# Single-residue edits to a minibinder against Geodia barretti glutathione peroxidase

The target was glutathione peroxidase from Geodia barretti.

Target sequence: MRNEVSLQKYRGQVTLVVNVASQCGYTDLNYRELVELQDEFSREGFTVLAFPCNQFGEQEPGSMAEITEFTRSYGINFPLFSKVDVSGRDASAVYSFLHESTRTLPQWNFGKYLVGQKWGREAILFGEGRFFRHSPGRQILAGQTTHGTITRQPL

Starting minibinder sequence: MLSRAERRRQRRLAKRVLKRLLRVLVGEDDEEYQETLAAFDAMSDEDGGPVEGIQVDKNGDVTVSYADIDYEDYLDALAEEE

All structures and binding effects described here were computed, and none was measured.

## R11K

Predicted binding was unchanged by R11K, in the binder's first helix, and the starting design was kept. The arginine had made no consistent contact with the target, whereas the lysine lay against target W119. The binder also moved on the target, and its G60 lost a backbone hydrogen bond to target Y26. Both side chains are long and positively charged, which may be why they served about equally well.

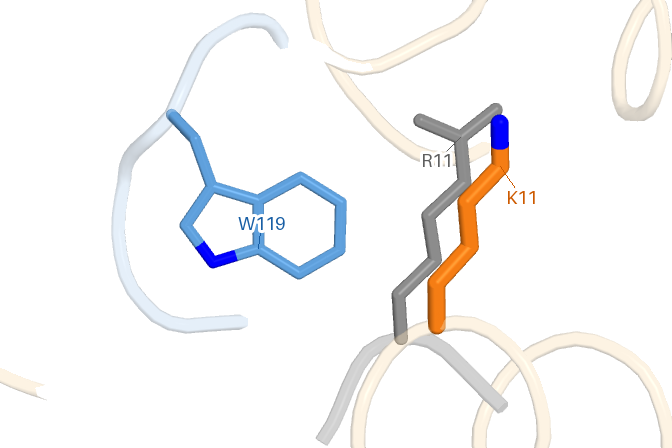
R11K is shown with target W119, with the old side chain in gray, the new one in orange and the target in blue. The close-ups each come from a single predicted structure, whose polar contacts are dashed; a bond that most other predictions lack is treated as absent in the text.

## R7E

R7E reversed a charge in the first helix and left predicted binding unchanged. Like the arginine, the glutamate rested against target K118. An acid beside a lysine might be expected to help, but no salt bridge formed. Elsewhere, binder D68 came against target R121, and binder Y71 lost its hydrogen bond to the backbone of target Q13. The edit was not retained.

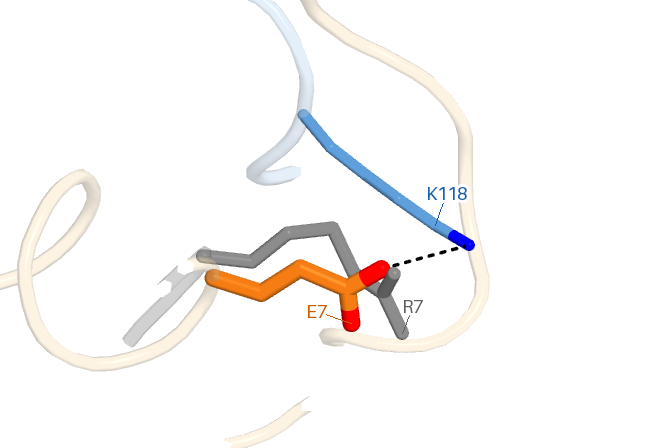
R7E is shown beside target K118.

## R20E

Predicted binding was also unchanged in the R20E mutant. In the starting design, R20 of the first helix formed salt bridges with target E33, E36 and E40 and lay against L37. The glutamate kept the L37 contact but lost the bridges and placed a negative charge near E33.

The binder repositioned, with its Y74 reaching target L7 and L98, while its Y71 lost hydrogen bonds to the backbone of target Y10 and Q13. Gains may have offset losses, or exposed salt bridges may have contributed little, since water competes for charged groups. Arginine was kept.

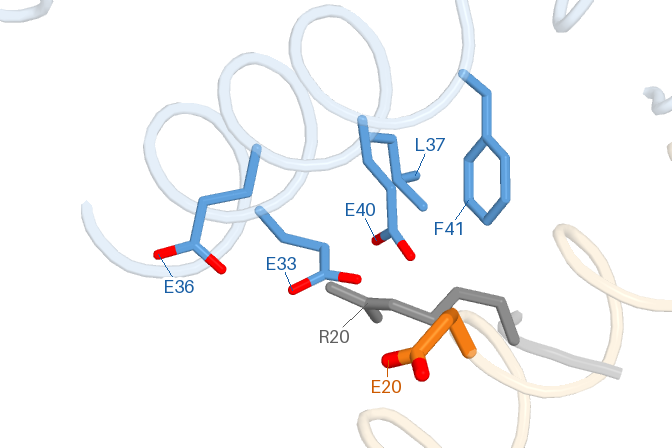
R20E is shown with target E33, E36, L37, E40 and F41.

## V24I

Lengthening a side chain late in the first helix with V24I left predicted binding unchanged. The valine had contacted target E33 and L155, and the isoleucine kept only E33. The backbone hydrogen bond from binder G60 to target Y26 was also lost. The extra carbon found no new partner, and the edit was set aside.

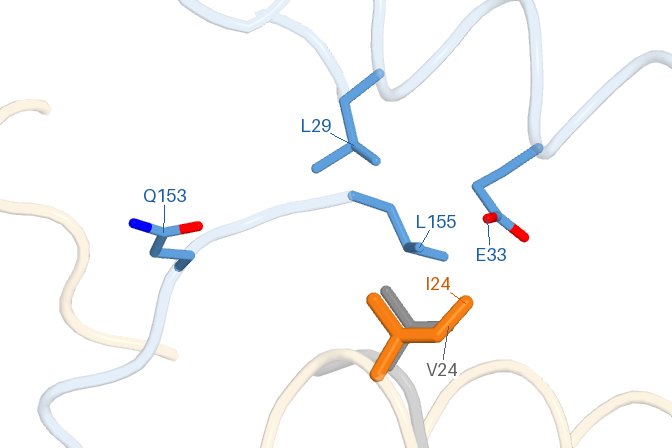
V24I is shown with target L29, E33, Q153 and L155.

## D76E

D76E, in the binder's third helix, had no effect on predicted binding and was not kept. The aspartate had only grazed target L7, and the glutamate had no persistent partner in a somewhat altered pose. Exchanging one acid for another at such a peripheral site probably put little at stake.

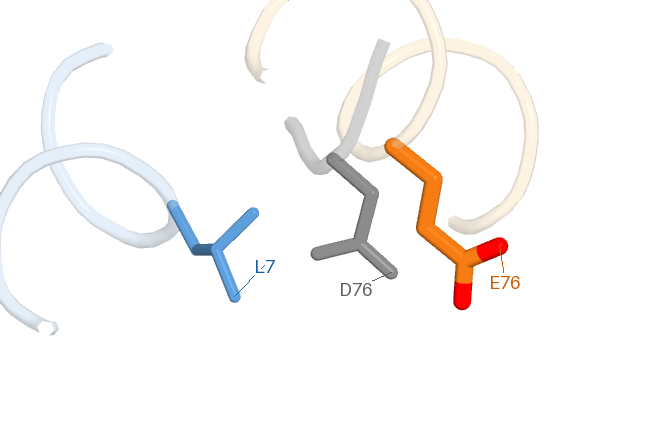
D76E is shown near target L7.

## R11F

With R11F, predicted binding was again unchanged. The phenylalanine lay against target W119, which the arginine had not steadily engaged. Binder P50 also reached W119, binder D61 hydrogen-bonded to target T151, and binder D68 met target R121.

An aromatic ring is a reasonable neighbor for tryptophan, but neither lysine nor phenylalanine gained anything by touching it. Contact with W119 from this position therefore appeared insufficient to help, and the starting design remained the best design so far.

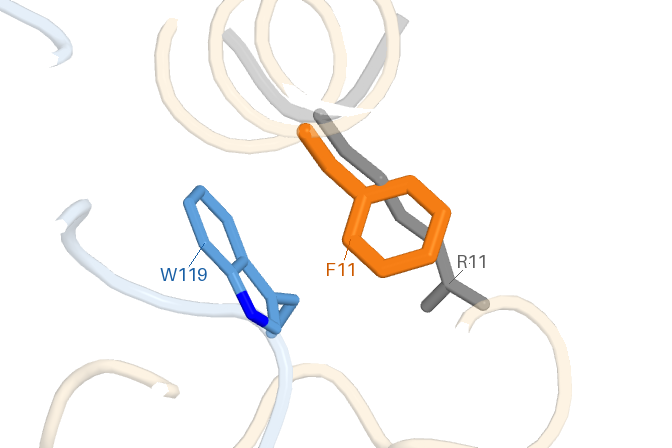
R11F is shown beside target W119.

## V64L

The V64L mutant, edited in the binder's second strand, showed unchanged predicted binding. The valine had brushed target F126, and the leucine extended this light contact to G127 and I150. Binder K58 gained a backbone hydrogen bond to target Y26. Leucine suits such nonpolar neighbors, but the contacts were probably too glancing to bury much surface. Valine was retained.

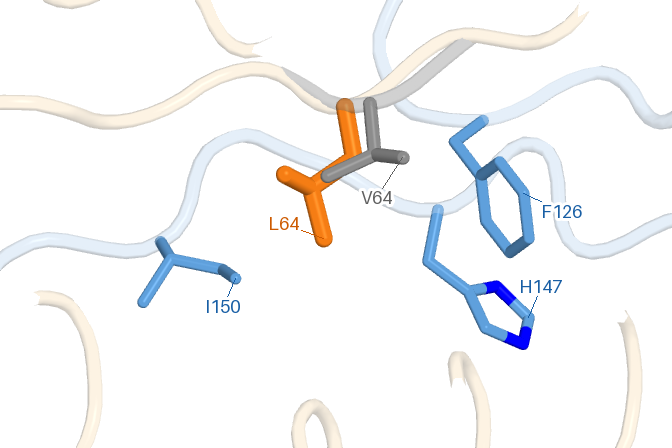
V64L is shown with target F126, H147 and I150.

## D61K

Predicted binding was unchanged when D61K reversed a charge in the second strand. Aspartate and lysine each made only marginal contact with target I150, and no other contacts changed. With no charged partner engaged by either residue, the sign of the charge seemed to matter little. The edit was dropped.

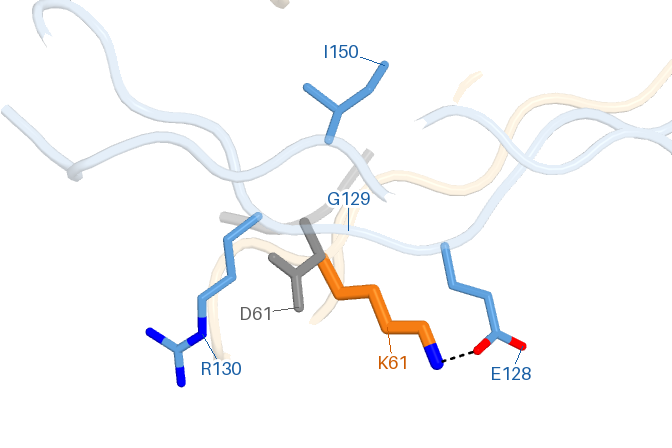
D61K is shown with target E128, G129, R130 and I150.

## V17S

V17S greatly reduced predicted binding. From the middle of the first helix, the valine had sat against a hydrophobic patch formed by target F41, F46 and L114. The serine still touched the phenylalanines but no longer reached L114.

The binder shifted, bringing its L13 against target F46, its Y71 against V115 and its Y74 against L98, but these contacts did not make up the loss. The likely cause was that a small, polar side chain filled the patch poorly and placed a hydroxyl among nonpolar groups, with no target hydrogen bond to repay its removal from water. Valine was kept.

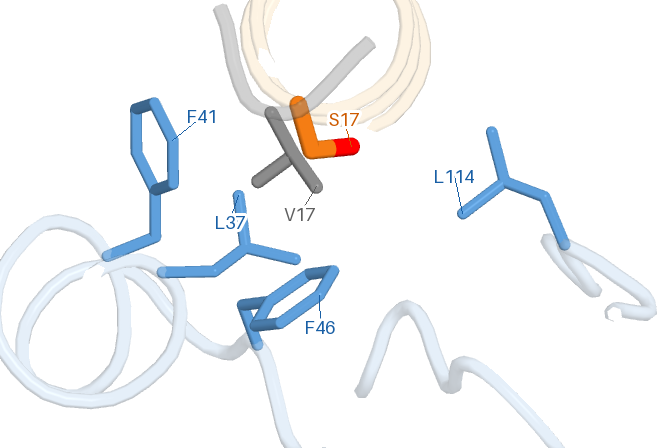
V17S is shown with target L37, F41, F46 and L114.

## V24Q

V24Q left predicted binding unchanged and was not adopted. The glutamine kept the valine's contact with target E33 and exchanged L155 for L29. As the binder resettled, its R20 met target F41 and its Y74 and L75 engaged target L7, while its Y71 lost hydrogen bonds to the backbone of target Y10 and Q13. Valine, isoleucine and glutamine performed alike, suggesting that binder position 24 did not require a hydrophobic side chain.

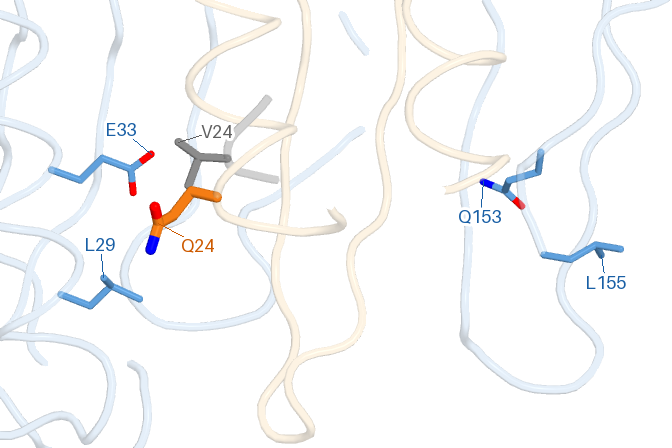
V24Q is shown with target L29, E33, Q153 and L155.

## D73S

Removing a charge from the third helix with D73S gave unchanged predicted binding. Both aspartate and serine lay against target F97, and binder P50 gained contact with target G116. Neither short, polar side chain offers much nonpolar surface to an aromatic ring, which may explain their equivalence. The starting design remained the best design so far.

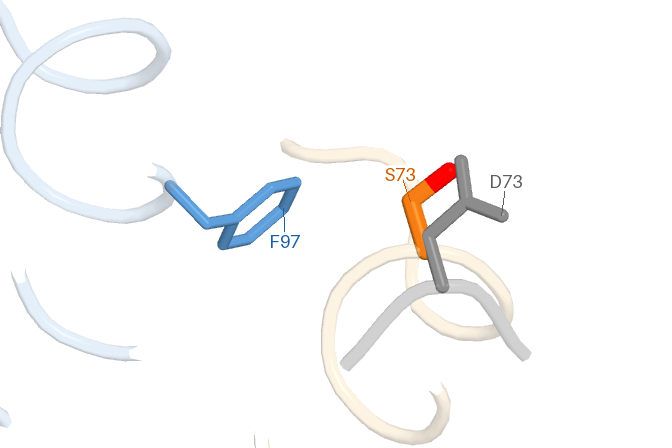
D73S is shown beside target F97.

## E52F

Predicted binding was improved by E52F, in the binder's first strand, and this mutant became the best design so far. The glutamate had rested against target L114 and shared a backbone hydrogen bond with it. The phenylalanine preserved that bond but, despite its hydrophobic ring, did not keep the side-chain contact.

The gains appeared elsewhere as the binder adjusted its position. Binder L18 met target L114, binder L13 met target F46, and binder Q55 hydrogen-bonded to the backbone of target K112. Removing a charge from beside the hydrophobic patch may have let the helix and strand seat better, although the contacts of residue 52 itself did not explain the improvement.

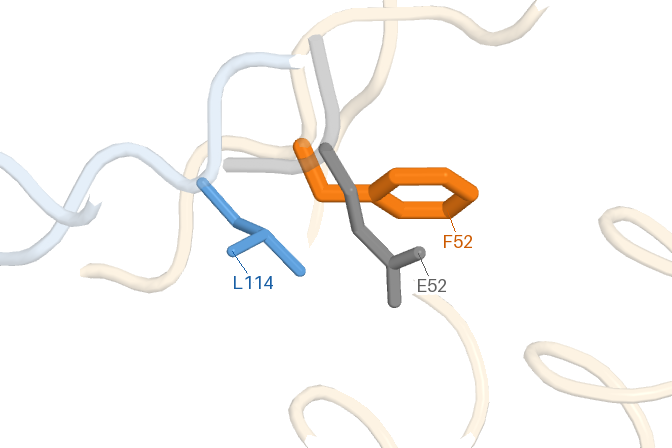
E52F is shown beside target L114.

## P50Y

P50Y, made in the E52F design, improved predicted binding further. The proline, also in the first strand, had only skimmed target L114, V115, G116 and W119. The tyrosine lay firmly along the whole stretch from L114 to W119 and formed a backbone hydrogen bond with G116.

Proline lacks an amide hydrogen and fits poorly in regular strand pairing. Replacing it plausibly extended the pairing with the target strand, while the aromatic ring covered more surface. This mutant could not separate the two effects.

Elsewhere, binder R4 reached target E122, binder E32 reached target R152, and the hydrogen bond from binder Q10 moved from the backbone of target G12 to that of E44. Binder L2 and L21 lost contact with target Q117 and L37, respectively. E52F/P50Y was carried forward as the best design so far.

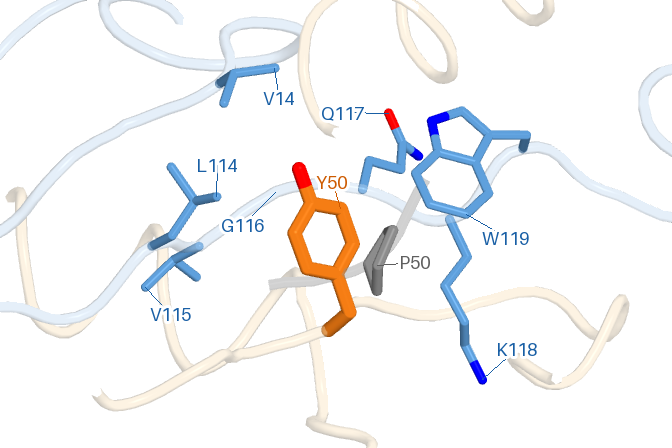
P50Y is shown with target V14, L114, V115, G116, Q117, K118 and W119.

## E72D

Relative to E52F/P50Y, predicted binding was unchanged by E72D in the third helix. The shorter acid preserved the salt bridge with target R11, so either length apparently sufficed. Binder Y71 gained contacts with target Y10 and R11, while binder R4, E32 and D45 lost their links to target E122, R152 and R121, respectively. The edit was not carried forward.

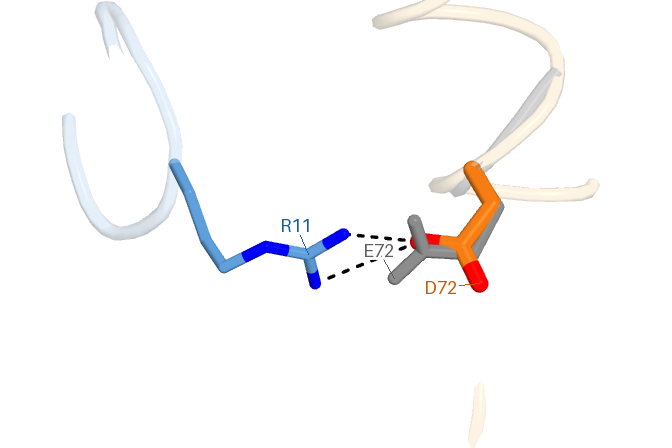
E72D is shown with target R11, with the old binder overlaid on the new pose.

## I54A

Trimming a first-strand side chain with I54A left predicted binding unchanged. The isoleucine had engaged the target through a backbone hydrogen bond with K112, which the alanine preserved, probably explaining the tolerance. Binder Q55 gained contact with target L105, and binder D68 with target K118 and Q139, while the same R4, E32 and D45 links were lost. Isoleucine was retained.

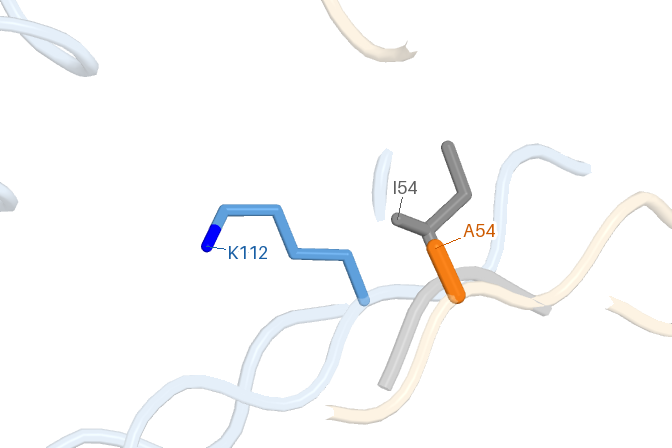
I54A is shown beside target K112.

## E32D

The E32D mutant, edited in the second helix, was unchanged in predicted binding and was not adopted. The glutamate had lain against target I150 and R152, whereas the shorter aspartate held no lasting contact. Binder D68 gained target K118, but binder M43 lost it, binder V64 lost target I150, and the salt bridge from binder D45 to target R121 disappeared. These contacts evidently contributed little to the net prediction.

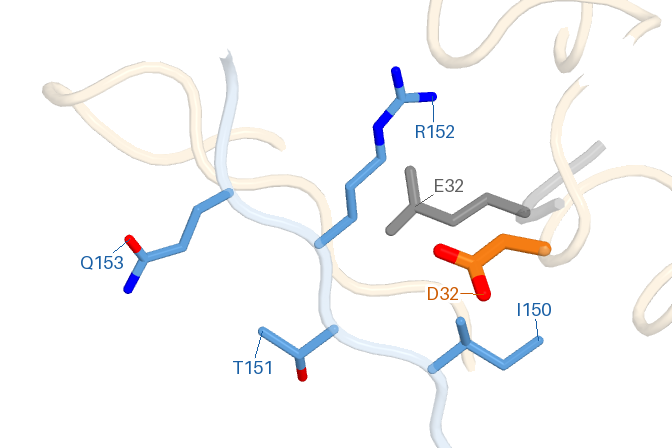
E32D is shown with target I150, T151, R152 and Q153.

## The final design and what the target favors

The best design overall was E52F/P50Y. Its predicted binding was greatly improved over the start, and its interface was modelled with confidence.

Final minibinder sequence: MLSRAERRRQRRLAKRVLKRLLRVLVGEDDEEYQETLAAFDAMSDEDGGYVFGIQVDKNGDVTVSYADIDYEDYLDALAEEE

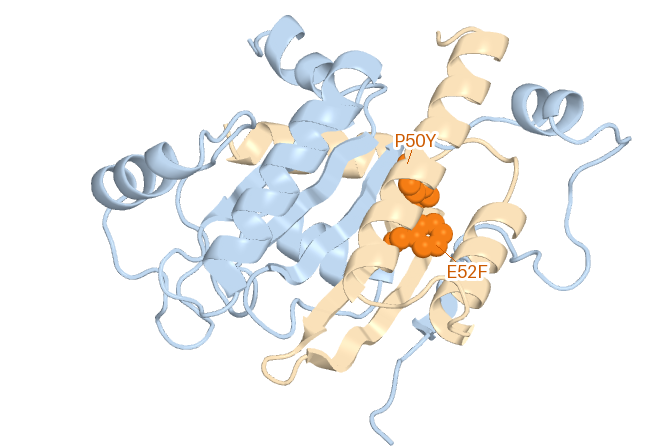
The final complex is shown with the target in pale blue, the binder in pale orange and the side chains of E52F and P50Y as orange spheres.

The predictions favored a binder strand paired with the target's K112–G116 strand, through the backbones of binder positions 50, 52 and 54. Tyrosine was preferred to proline at 50, and phenylalanine to glutamate at 52, whereas alanine sufficed at 54. They also favored nonpolar cover for target F41, F46 and L114, supplied by binder L13, V17 and L18, with V17 the most sensitive position tested.

In the final model, binder Y74 and L78 lay against a hydrophobic surface around target V94, binder E81 hydrogen-bonded to target S92–V94, and binder V62 and V64 paired with the backbone of target R152 and I150. The V64L edit aside, these positions were not varied, so their importance was only inferred from the structure.

Charge changes at binder positions 7, 20, 61 and 73, and exchanges between acids at 32, 72 and 76, offered no predicted gain. The features to avoid, according to the predictions, were a small polar side chain at binder position 17, proline at 50 and glutamate at 52.